Target, an SRPBCC domain-containing protein from an Anaerolineales bacterium: MATVDEIRREIELPHRPDRVWQAITDPTQVAQWFGDHVSYELTPGAPMHMAWDQFGEVSGRIEVVEPTSRFAFRWRATGVPESEPMTARNSTLVTYYLDAIPAGTRLIVSETGFATLPEALRIAALRENNHGWDVELAEFLAYLKGGPA

Starting binder, a 125-residue nanobody: EVQLLESGGGLVQPGGSLRLSCAASGRTDGLKAMGWFRQAPGKGREFVATIIILFDSTYYGDSVKGRFTISRDNSKNTAYLQMNSLRAEDTAVYYCAAAEKLDRFNPGKFGFAYWGQGTQVTVSS

Structure prediction before any mutation:
């Protein structure tokens, strides 16, 4: 049996790529659909912090910034404390791919690196992050339509 | 306004199967999830299953995993609960529910604002 390494979601959005780019990369906008507090400079190598008020914090690093095309960050897996140095054995890579299409933008969200996690951590992270992407992408669609006031 | 109408309840022997249906009508455009809850006599309401409309992703309460399957027919705005290997402890009134808000961490705590009237399932020898 192959070890699962990736969570992948694809959606087509009726919005231009530059609008979608800002919504996934601008921390002020990201905080409207993906977390409650989001902090980073949009620069490869920069530290990244996110928090959900009632559940916890995660930290990581911005990896790729290719405007309107590709944005990536690496973050600690669920249950890994911030006090542990980030490594391939305790983190995964999130990559957003944007393609222009006639109706707007095709967005692919890919989280990889689960195969390098210890088994118990991998199982929990896959379960929790599959649910998380379903929820967050539904909230993203609502945000793009105008979102909550 | 969203209205939910359950059907398919009844009496079944232990080990048997039953399929519940829930038809949604009204202003369904804003719904993000449909789900099922149940309430046995003298107990609180228990999360059974939910399906997220965007990806048809499914989530189950621990007591029903592996035995129950939630599904959806988008063309009919209808959710189904296939219940297999039924046990006496599955006896309850089953409620369909629908949500316009999701919870990032707990599928049983979505903002289920719309509820059906319930359908009785009785598992008895």
């Amino acid at each position: 049996m192959a070890t699962v390494d990736e969570i992948r979601r694809e959606i087509e959005l009726p919005h231009r790529p530059d609008r979608v780019w800002q919504a996934i990369t601008d921390p002020t906008q990201v905080a409207q659909w993906f977390g409650d507090h989001v902090s980073y400079e949009l620069t490869p190598g920069a530290p990244m912090h996110m928090a959900w008020d009632q559940f916890g914090e995660v930290s990581g690093r911005i990896e790729v910034v290719e405007p309107t095309s590709r944005f990536a960050f690496r973050w600690r897996a669920t249950g890994v404390p911030e006090s542990e140095p980030m490594t391939a054995r305790n983190s995964t890579l999130v990559t957003y791919y944007l393609d222009a299409i006639p109706a707007g933008t095709r967005l692919i969200v890919s989280e990889t690196g689960f195969a390098t996690l210890p088994e118990a951590l991998r199982i929990a992270a896959l379960r929790e992050n599959n649910h998380g992407w379903d929820v967050e992408l539904a909230e993203f669609l609502a945000y793009l339509k105008g979102g909550p006031a | 306004e969203v209205q939910l109408l359950e059907s398919g309840g009844g009496l079944v022997q232990p080990g048997g199967s039953l399929r519940l249906s829930c038809a949604a009508s009204g202003r369904t455009d804003g719904l993000k999830a449909m789900g099922w809850f149940r309430q046995a006599p003298g107990k609180g309401r228990e999360f059974v299953a939910t399906i997220i409309i965007l990806f048809d992703s499914t989530y189950y309460g621990d007591s029903v995993k592996g035995r129950f399957t939630i599904s959806r027919d988008n063309s009919k705005n209808t959710a189904y609960l296939q219940m297999n290997s039924l046990r006496a402890e599955d006896t309850a009134v089953y409620y369909c529910a629908a949500a316009e808000k999701l919870d990032r961490f707990n599928p049983g705590k979505f903002g289920f604002a719309y509820w059906g009237q319930g359908t009785q399932v009785t598992v008895s020898s």

The site was mostly helical, spanning target residues E128 to K145, with strand residues R9, E10, I11, W52 and F55 alongside. It mixed acidic side chains such as D134, E136 and E139 with hydrophobic ones such as V135, L137 and L141. Residues are numbered sequentially along each chain, not by an antibody scheme.

All structures and binding effects here were computed, and only experiments could confirm them. Each candidate was built from, and compared with, the best design so far, called the incumbent.

## Candidate 1: F105Y

Binder F105, in CDR3, rested against the target's W52 and F55. The swap F105Y added a hydroxyl to its ring. This variant was predicted to bind about as well as the starting design, which remained the incumbent.

Y105 kept the contact with target F55 but lost W52. The position seemed to tolerate either aromatic ring, with nothing gained from the hydroxyl.

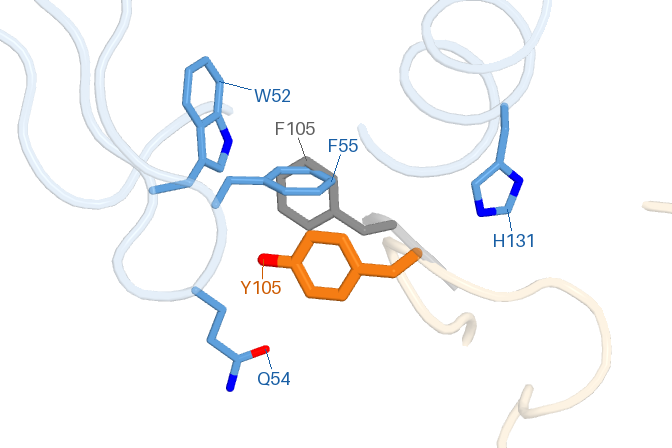
F105Y near target W52, Q54, F55 and H131, with the old side chain in gray, the new one in orange and target residues in blue. Each close-up shows one of several predicted models, with close polar atoms joined by dashes; some don't hold up in repeat predictions, and the text doesn't count them.

## Candidate 2: S57H

Binder S57, in CDR2, formed a hydrogen bond with target D134. The binder with S57H underperformed the incumbent in the prediction, and the swap was dropped.

The model could not place H57 reliably, so its contacts are unknown. One possibility is that the ring was too bulky to reproduce serine's short-range bond.

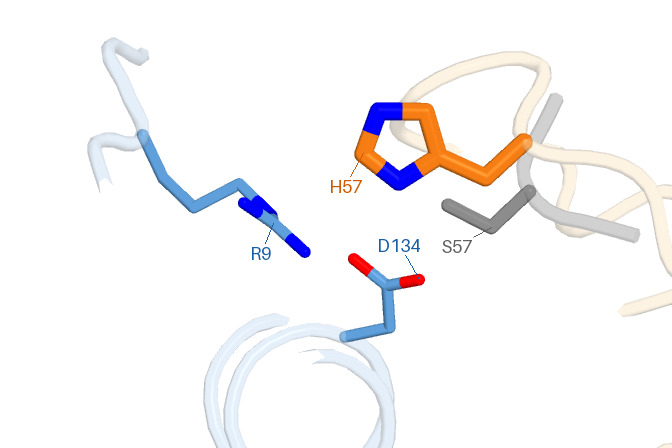
S57H beside target R9 and D134.

## Candidate 3: K32N and F55L

Binder K32, in CDR1, made a salt bridge with target E139, while binder F55, in CDR2, lay against target R9, I11, D134 and L137. Against the incumbent, K32N with F55L likely lost on binding, by a wide predicted margin. Neither swap was kept.

No trustworthy arrangement emerged for either new residue. The pair removed both a charge and a broad aromatic surface, and their effects could not be separated.

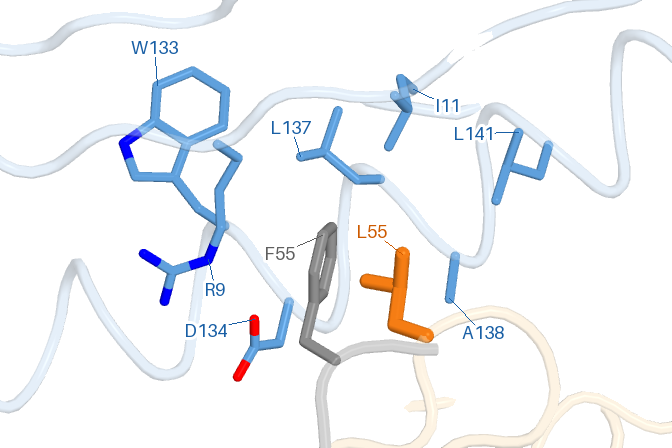
F55L among target residues including R9, I11, D134 and L137.

## Candidate 4: F112W

Binder F112, in CDR3, had no lasting contact with the target. Upon F112W, the complex was predicted to form more readily, and this candidate became the incumbent.

W112 made no lasting contact either. Elsewhere, binder Y59 shifted its hydrogen bond with target H131 onto that residue's backbone. The larger ring may have helped by supporting the CDR3 loop, but the contacts do not explain the gain.

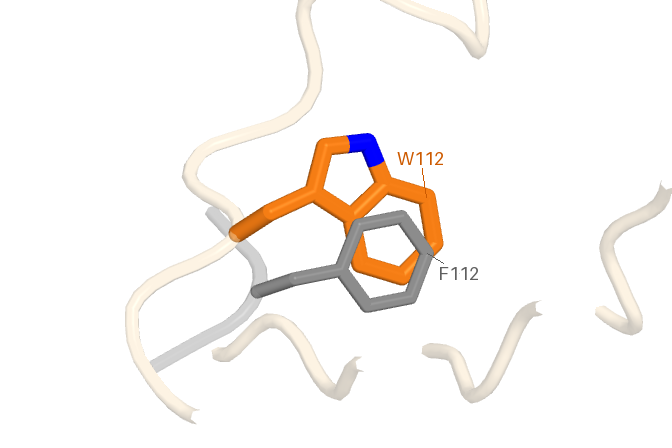
F112W, with no target residue close enough to be drawn.

## Candidate 5: Y59F and L102F

Binder Y59, in CDR2, leaned on target H131 and formed hydrogen bonds with its backbone and with D134. Binder L102, in CDR3, sat against target V135. The model output for Y59F with L102F was severely impaired binding, so the incumbent stayed.

Both phenylalanines had uncertain positions. Losing the hydroxyl at 59, crowding at 102, or both could have been responsible.

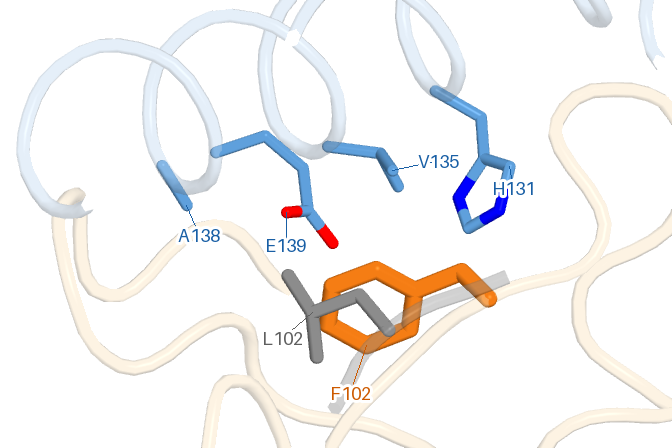
L102F near target H131, V135, A138 and E139.

## Candidate 6: F55A

Binder F55 bridged the target's strand, at R9 and I11, and its helix, at D134 and L137. Here F55A sharply lowered predicted binding and was discarded.

The model gave no dependable placement for A55. A methyl group cannot cover the surface that a phenyl ring does, and this single swap suggested that the ring was a major anchor.

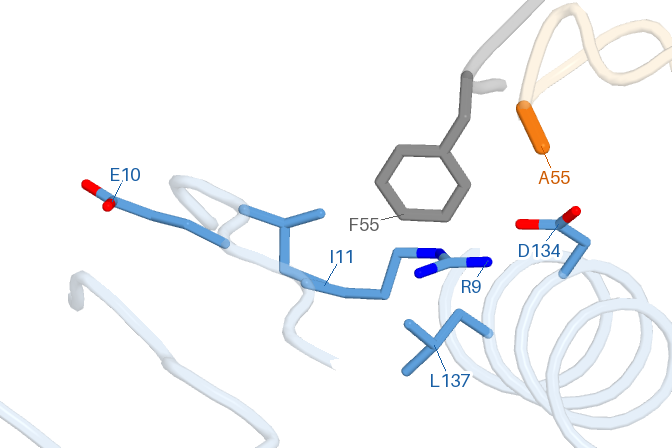
F55A beside target R9, E10, I11, D134 and L137.

## Candidate 7: K32L and F110Y

Binder K32 paired with target E139, and binder F110, in CDR3, rested on target H131. The variant with K32L and F110Y was predicted to bind the target far better. It became the incumbent, carrying W112 with it.

L32 gave up the salt bridge and only grazed target A138 and E139. Y110 stayed against H131, added a hydrogen bond to it and reached V135, while binder D103 lost its backbone hydrogen bond to H131. The new hydroxyl offered a plausible explanation, but neither swap was tested alone. The salt bridge, at least, appeared dispensable in this combination.

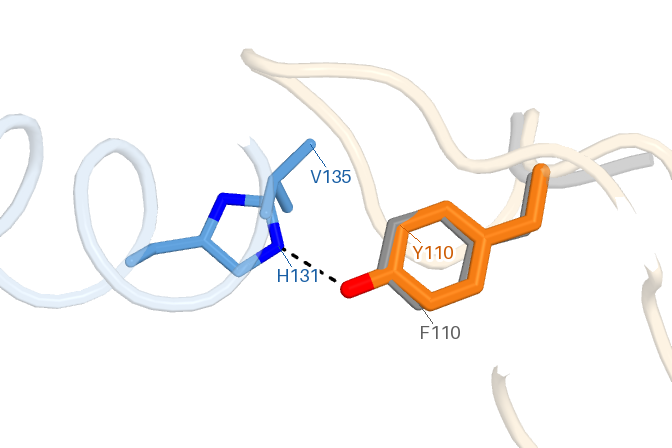
F110Y beside target H131 and V135.

## Candidate 8: F55A and Y59F

Binder F55 covered target R9, I11, D134 and L137, and binder Y59 now lay against H131 with a hydrogen bond to D134. The binder with F55A and Y59F fell short of the incumbent in predicted binding and was set aside.

A55 touched only D134, and F59 kept H131 but lost the hydrogen bond. Binder L54 also came away from target I11 and L137. New contacts, from binder I52, S57 and L102 to target V135, D134 and E139 respectively, apparently could not compensate for the loosened CDR2.

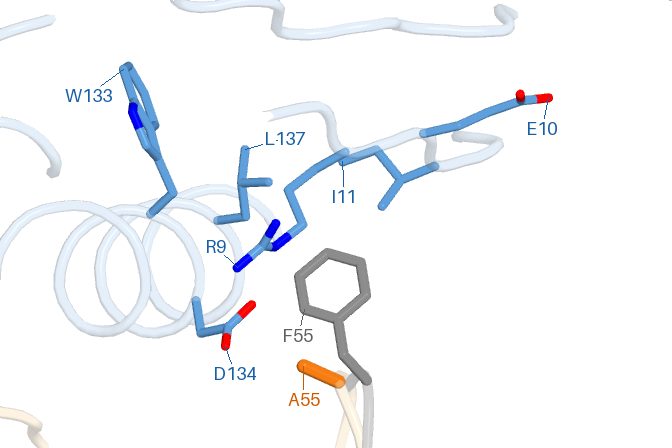
F55A with target residues including R9, I11, D134 and L137.

## Candidate 9: S57E

Binder S57 still offered its hydroxyl to target D134. Against the incumbent, S57E likely lost on binding, according to the model, and was not retained.

E57 pressed against D134, bringing negative charges together where a hydrogen bond had been. Repulsion probably contributed. Since histidine had also fared worse, the broader inference was that this position suited a small hydrogen-bond donor.

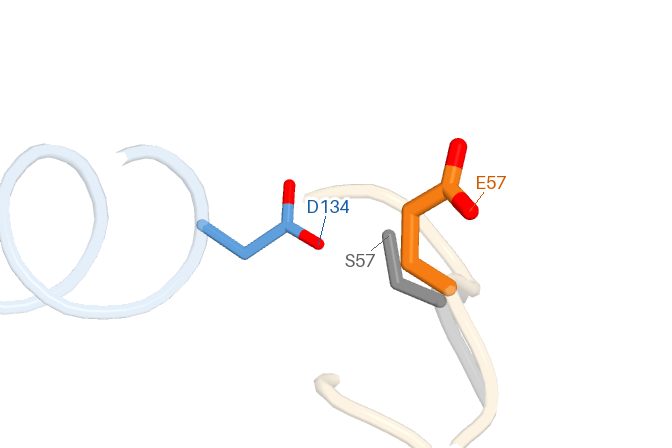
S57E next to target D134.

## Candidate 10: L102Y

Binder L102 touched target V135 and by now also made a backbone hydrogen bond to E139. Upon L102Y, the modelled complex formed much less readily, and the incumbent stood.

The position of Y102 could not be settled. An aromatic ring may have been too large for this spot against the helix, a reading that also fitted the earlier pair containing L102F.

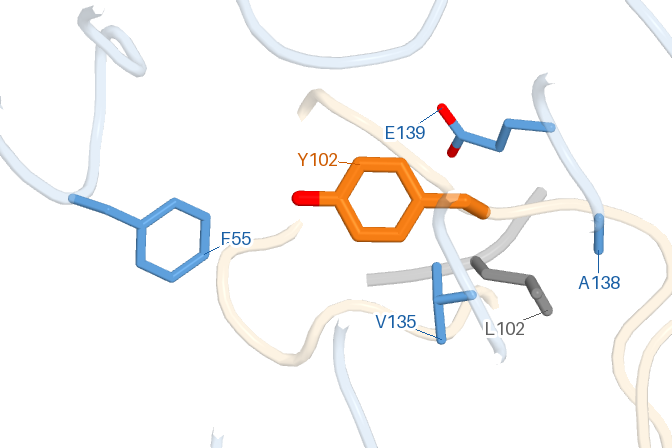
L102Y near target F55, V135, A138 and E139.

## Candidate 11: L54Q and Y110R

Binder L54, in CDR2, nestled among target I11, L137, A138 and L141. Binder Y110 contacted target H131 and V135, with a hydrogen bond to the histidine. The model output for L54Q with Y110R was impaired binding, and both swaps were dropped.

The new glutamine retained only L141, and R110 merely brushed the target's Q54 and F55. Binder F55 traded target R9 for A138 and L141, while binder L32 settled against E139. A polar amide in a hydrophobic patch and the lost grip on H131 were both plausible costs, though their shares were unknown.

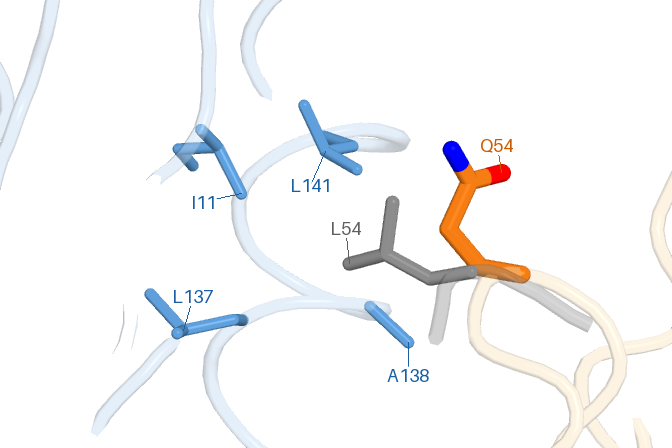
L54Q among target I11, L137, A138 and L141.

## Candidate 12: Y59F

Binder Y59 held its ring against target H131 and its hydroxyl toward D134. Here Y59F, made alone, greatly lowered predicted binding and was rejected.

F59 still touched H131 but could not bond to D134. Binder S57 drew against D134, yet binder L54 lost target I11 and L137, and binder P107 lost H131. The hydroxyl therefore seemed to help seat the wider interface. The same swap had cost less alongside F55A in candidate 8, a difference the contacts do not explain.

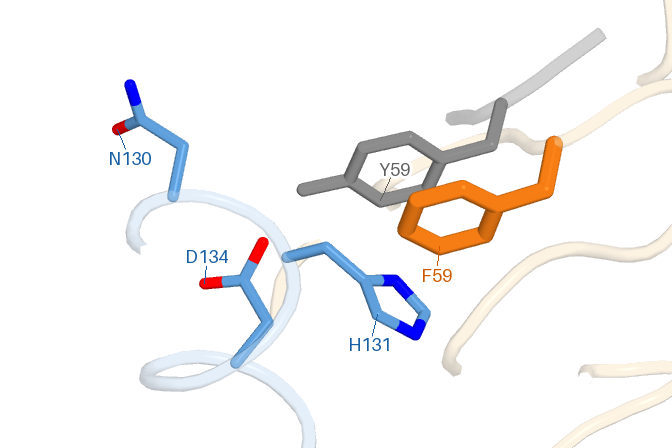
Y59F beside target N130, H131 and D134.

## Candidate 13: L102P

Binder L102 met target V135 with its side chain and E139 with its backbone. The L102P variant was predicted to bind worse, leaving the incumbent in place.

P102 kept V135 but lost the hydrogen bond, as expected for a residue with no backbone NH. Binder Y110 left H131 and touched target Q54, and binder L54 lost I11, while binder L32 and R104 gained contact with E139 and V135 respectively. Proline probably reshaped the loop. With the aromatic swaps, this suggested that position 102 needed both a moderate size and a free backbone NH.

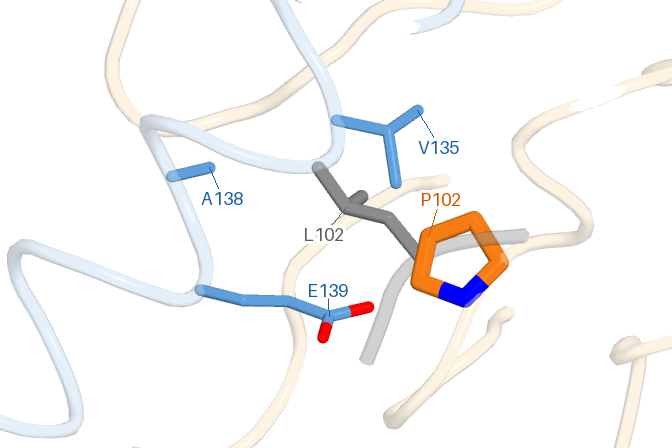
L102P near target V135, A138 and E139.

## Candidate 14: L32Y and F55L

Binder L32 only skimmed target A138 and E139, whereas binder F55 reached across R9, I11, D134 and L137. The binder with L32Y and F55L trailed the incumbent in the prediction and was not carried forward.

Y32 touched target A142. L55 lay wholly on the helix, at D134, L137, A138 and L141, giving up the strand. Binder S57 moved against D134, and binder L54 lost I11, L137 and A138. Leucine may have been unable to span strand and helix as phenylalanine did, although L32Y could also have contributed.

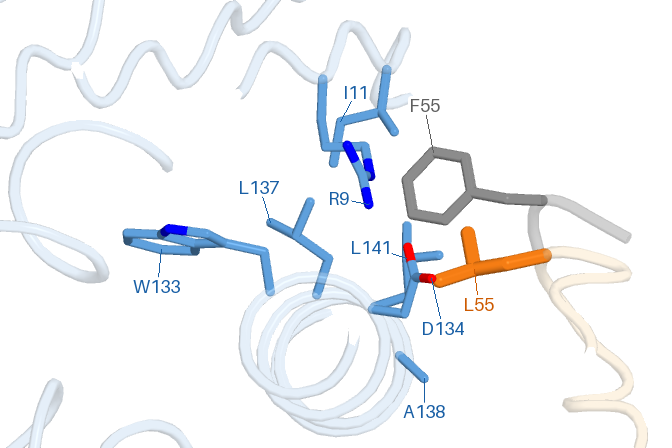
F55L with target residues including R9, I11, D134, L137, A138 and L141.

## Candidate 15: D103Y

Binder D103, in CDR3, made only glancing contact with target Q54, H131 and V135. Against the incumbent, D103Y likely won on binding, as computed, and the swap was kept.

Y103 was similarly peripheral, just brushing H131 and V135, and binder R104 lost its contact with target E136. The contacts do not account for the gain. Removing a negative charge near an acidic surface may have helped.

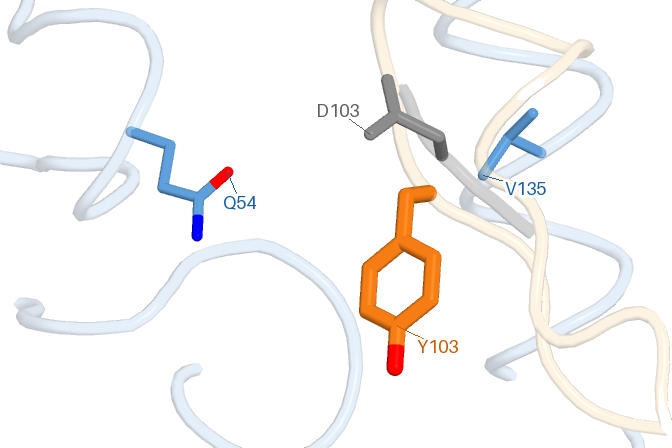
D103Y near target Q54 and V135.

## The resulting design

Candidate 15 was the best overall, combining K32L, D103Y, F110Y and F112W. It was predicted to bind far better than the starting design, with a confidently modelled interface.

Final sequence: EVQLLESGGGLVQPGGSLRLSCAASGRTDGLLAMGWFRQAPGKGREFVATIIILFDSTYYGDSVKGRFTISRDNSKNTAYLQMNSLRAEDTAVYYCAAAEKLYRFNPGKYGWAYWGQGTQVTVSS

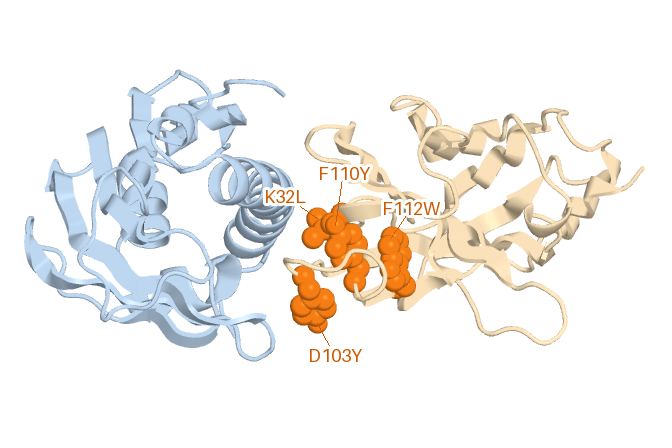
The whole final complex, with the target in pale blue, the binder in pale orange and side chains that differ from the start as orange spheres.

## What this target wanted

In CDR2, the predictions favored hydrophobic cover: binder L54 against target I11, L137 and A138, and the ring of binder F55 spanning strand and helix. Target D134, flanked by binder I52, was best served by hydroxyl donors, a small one at S57 and an aromatic one at Y59.

In CDR3, they favored leucine at 102, touching target V135 and bonding through its backbone to E139. Binder Y110 and P107 joined Y59 around target H131. Binder R104 ended against target W52 and G132, with a hydrogen bond to N129, and position 105 accepted phenylalanine or tyrosine beside target F55. At the margins, Y103 and W112 each improved predicted binding, while L32, finally resting on target A142, was supported only together with Y110.

The predictions argued against shrinking binder F55, removing the hydroxyl of Y59, placing bulk or negative charge at 57, and putting an aromatic ring or proline at 102. Polar replacements at 54 and 110 were also disfavored, though tested only as a pair.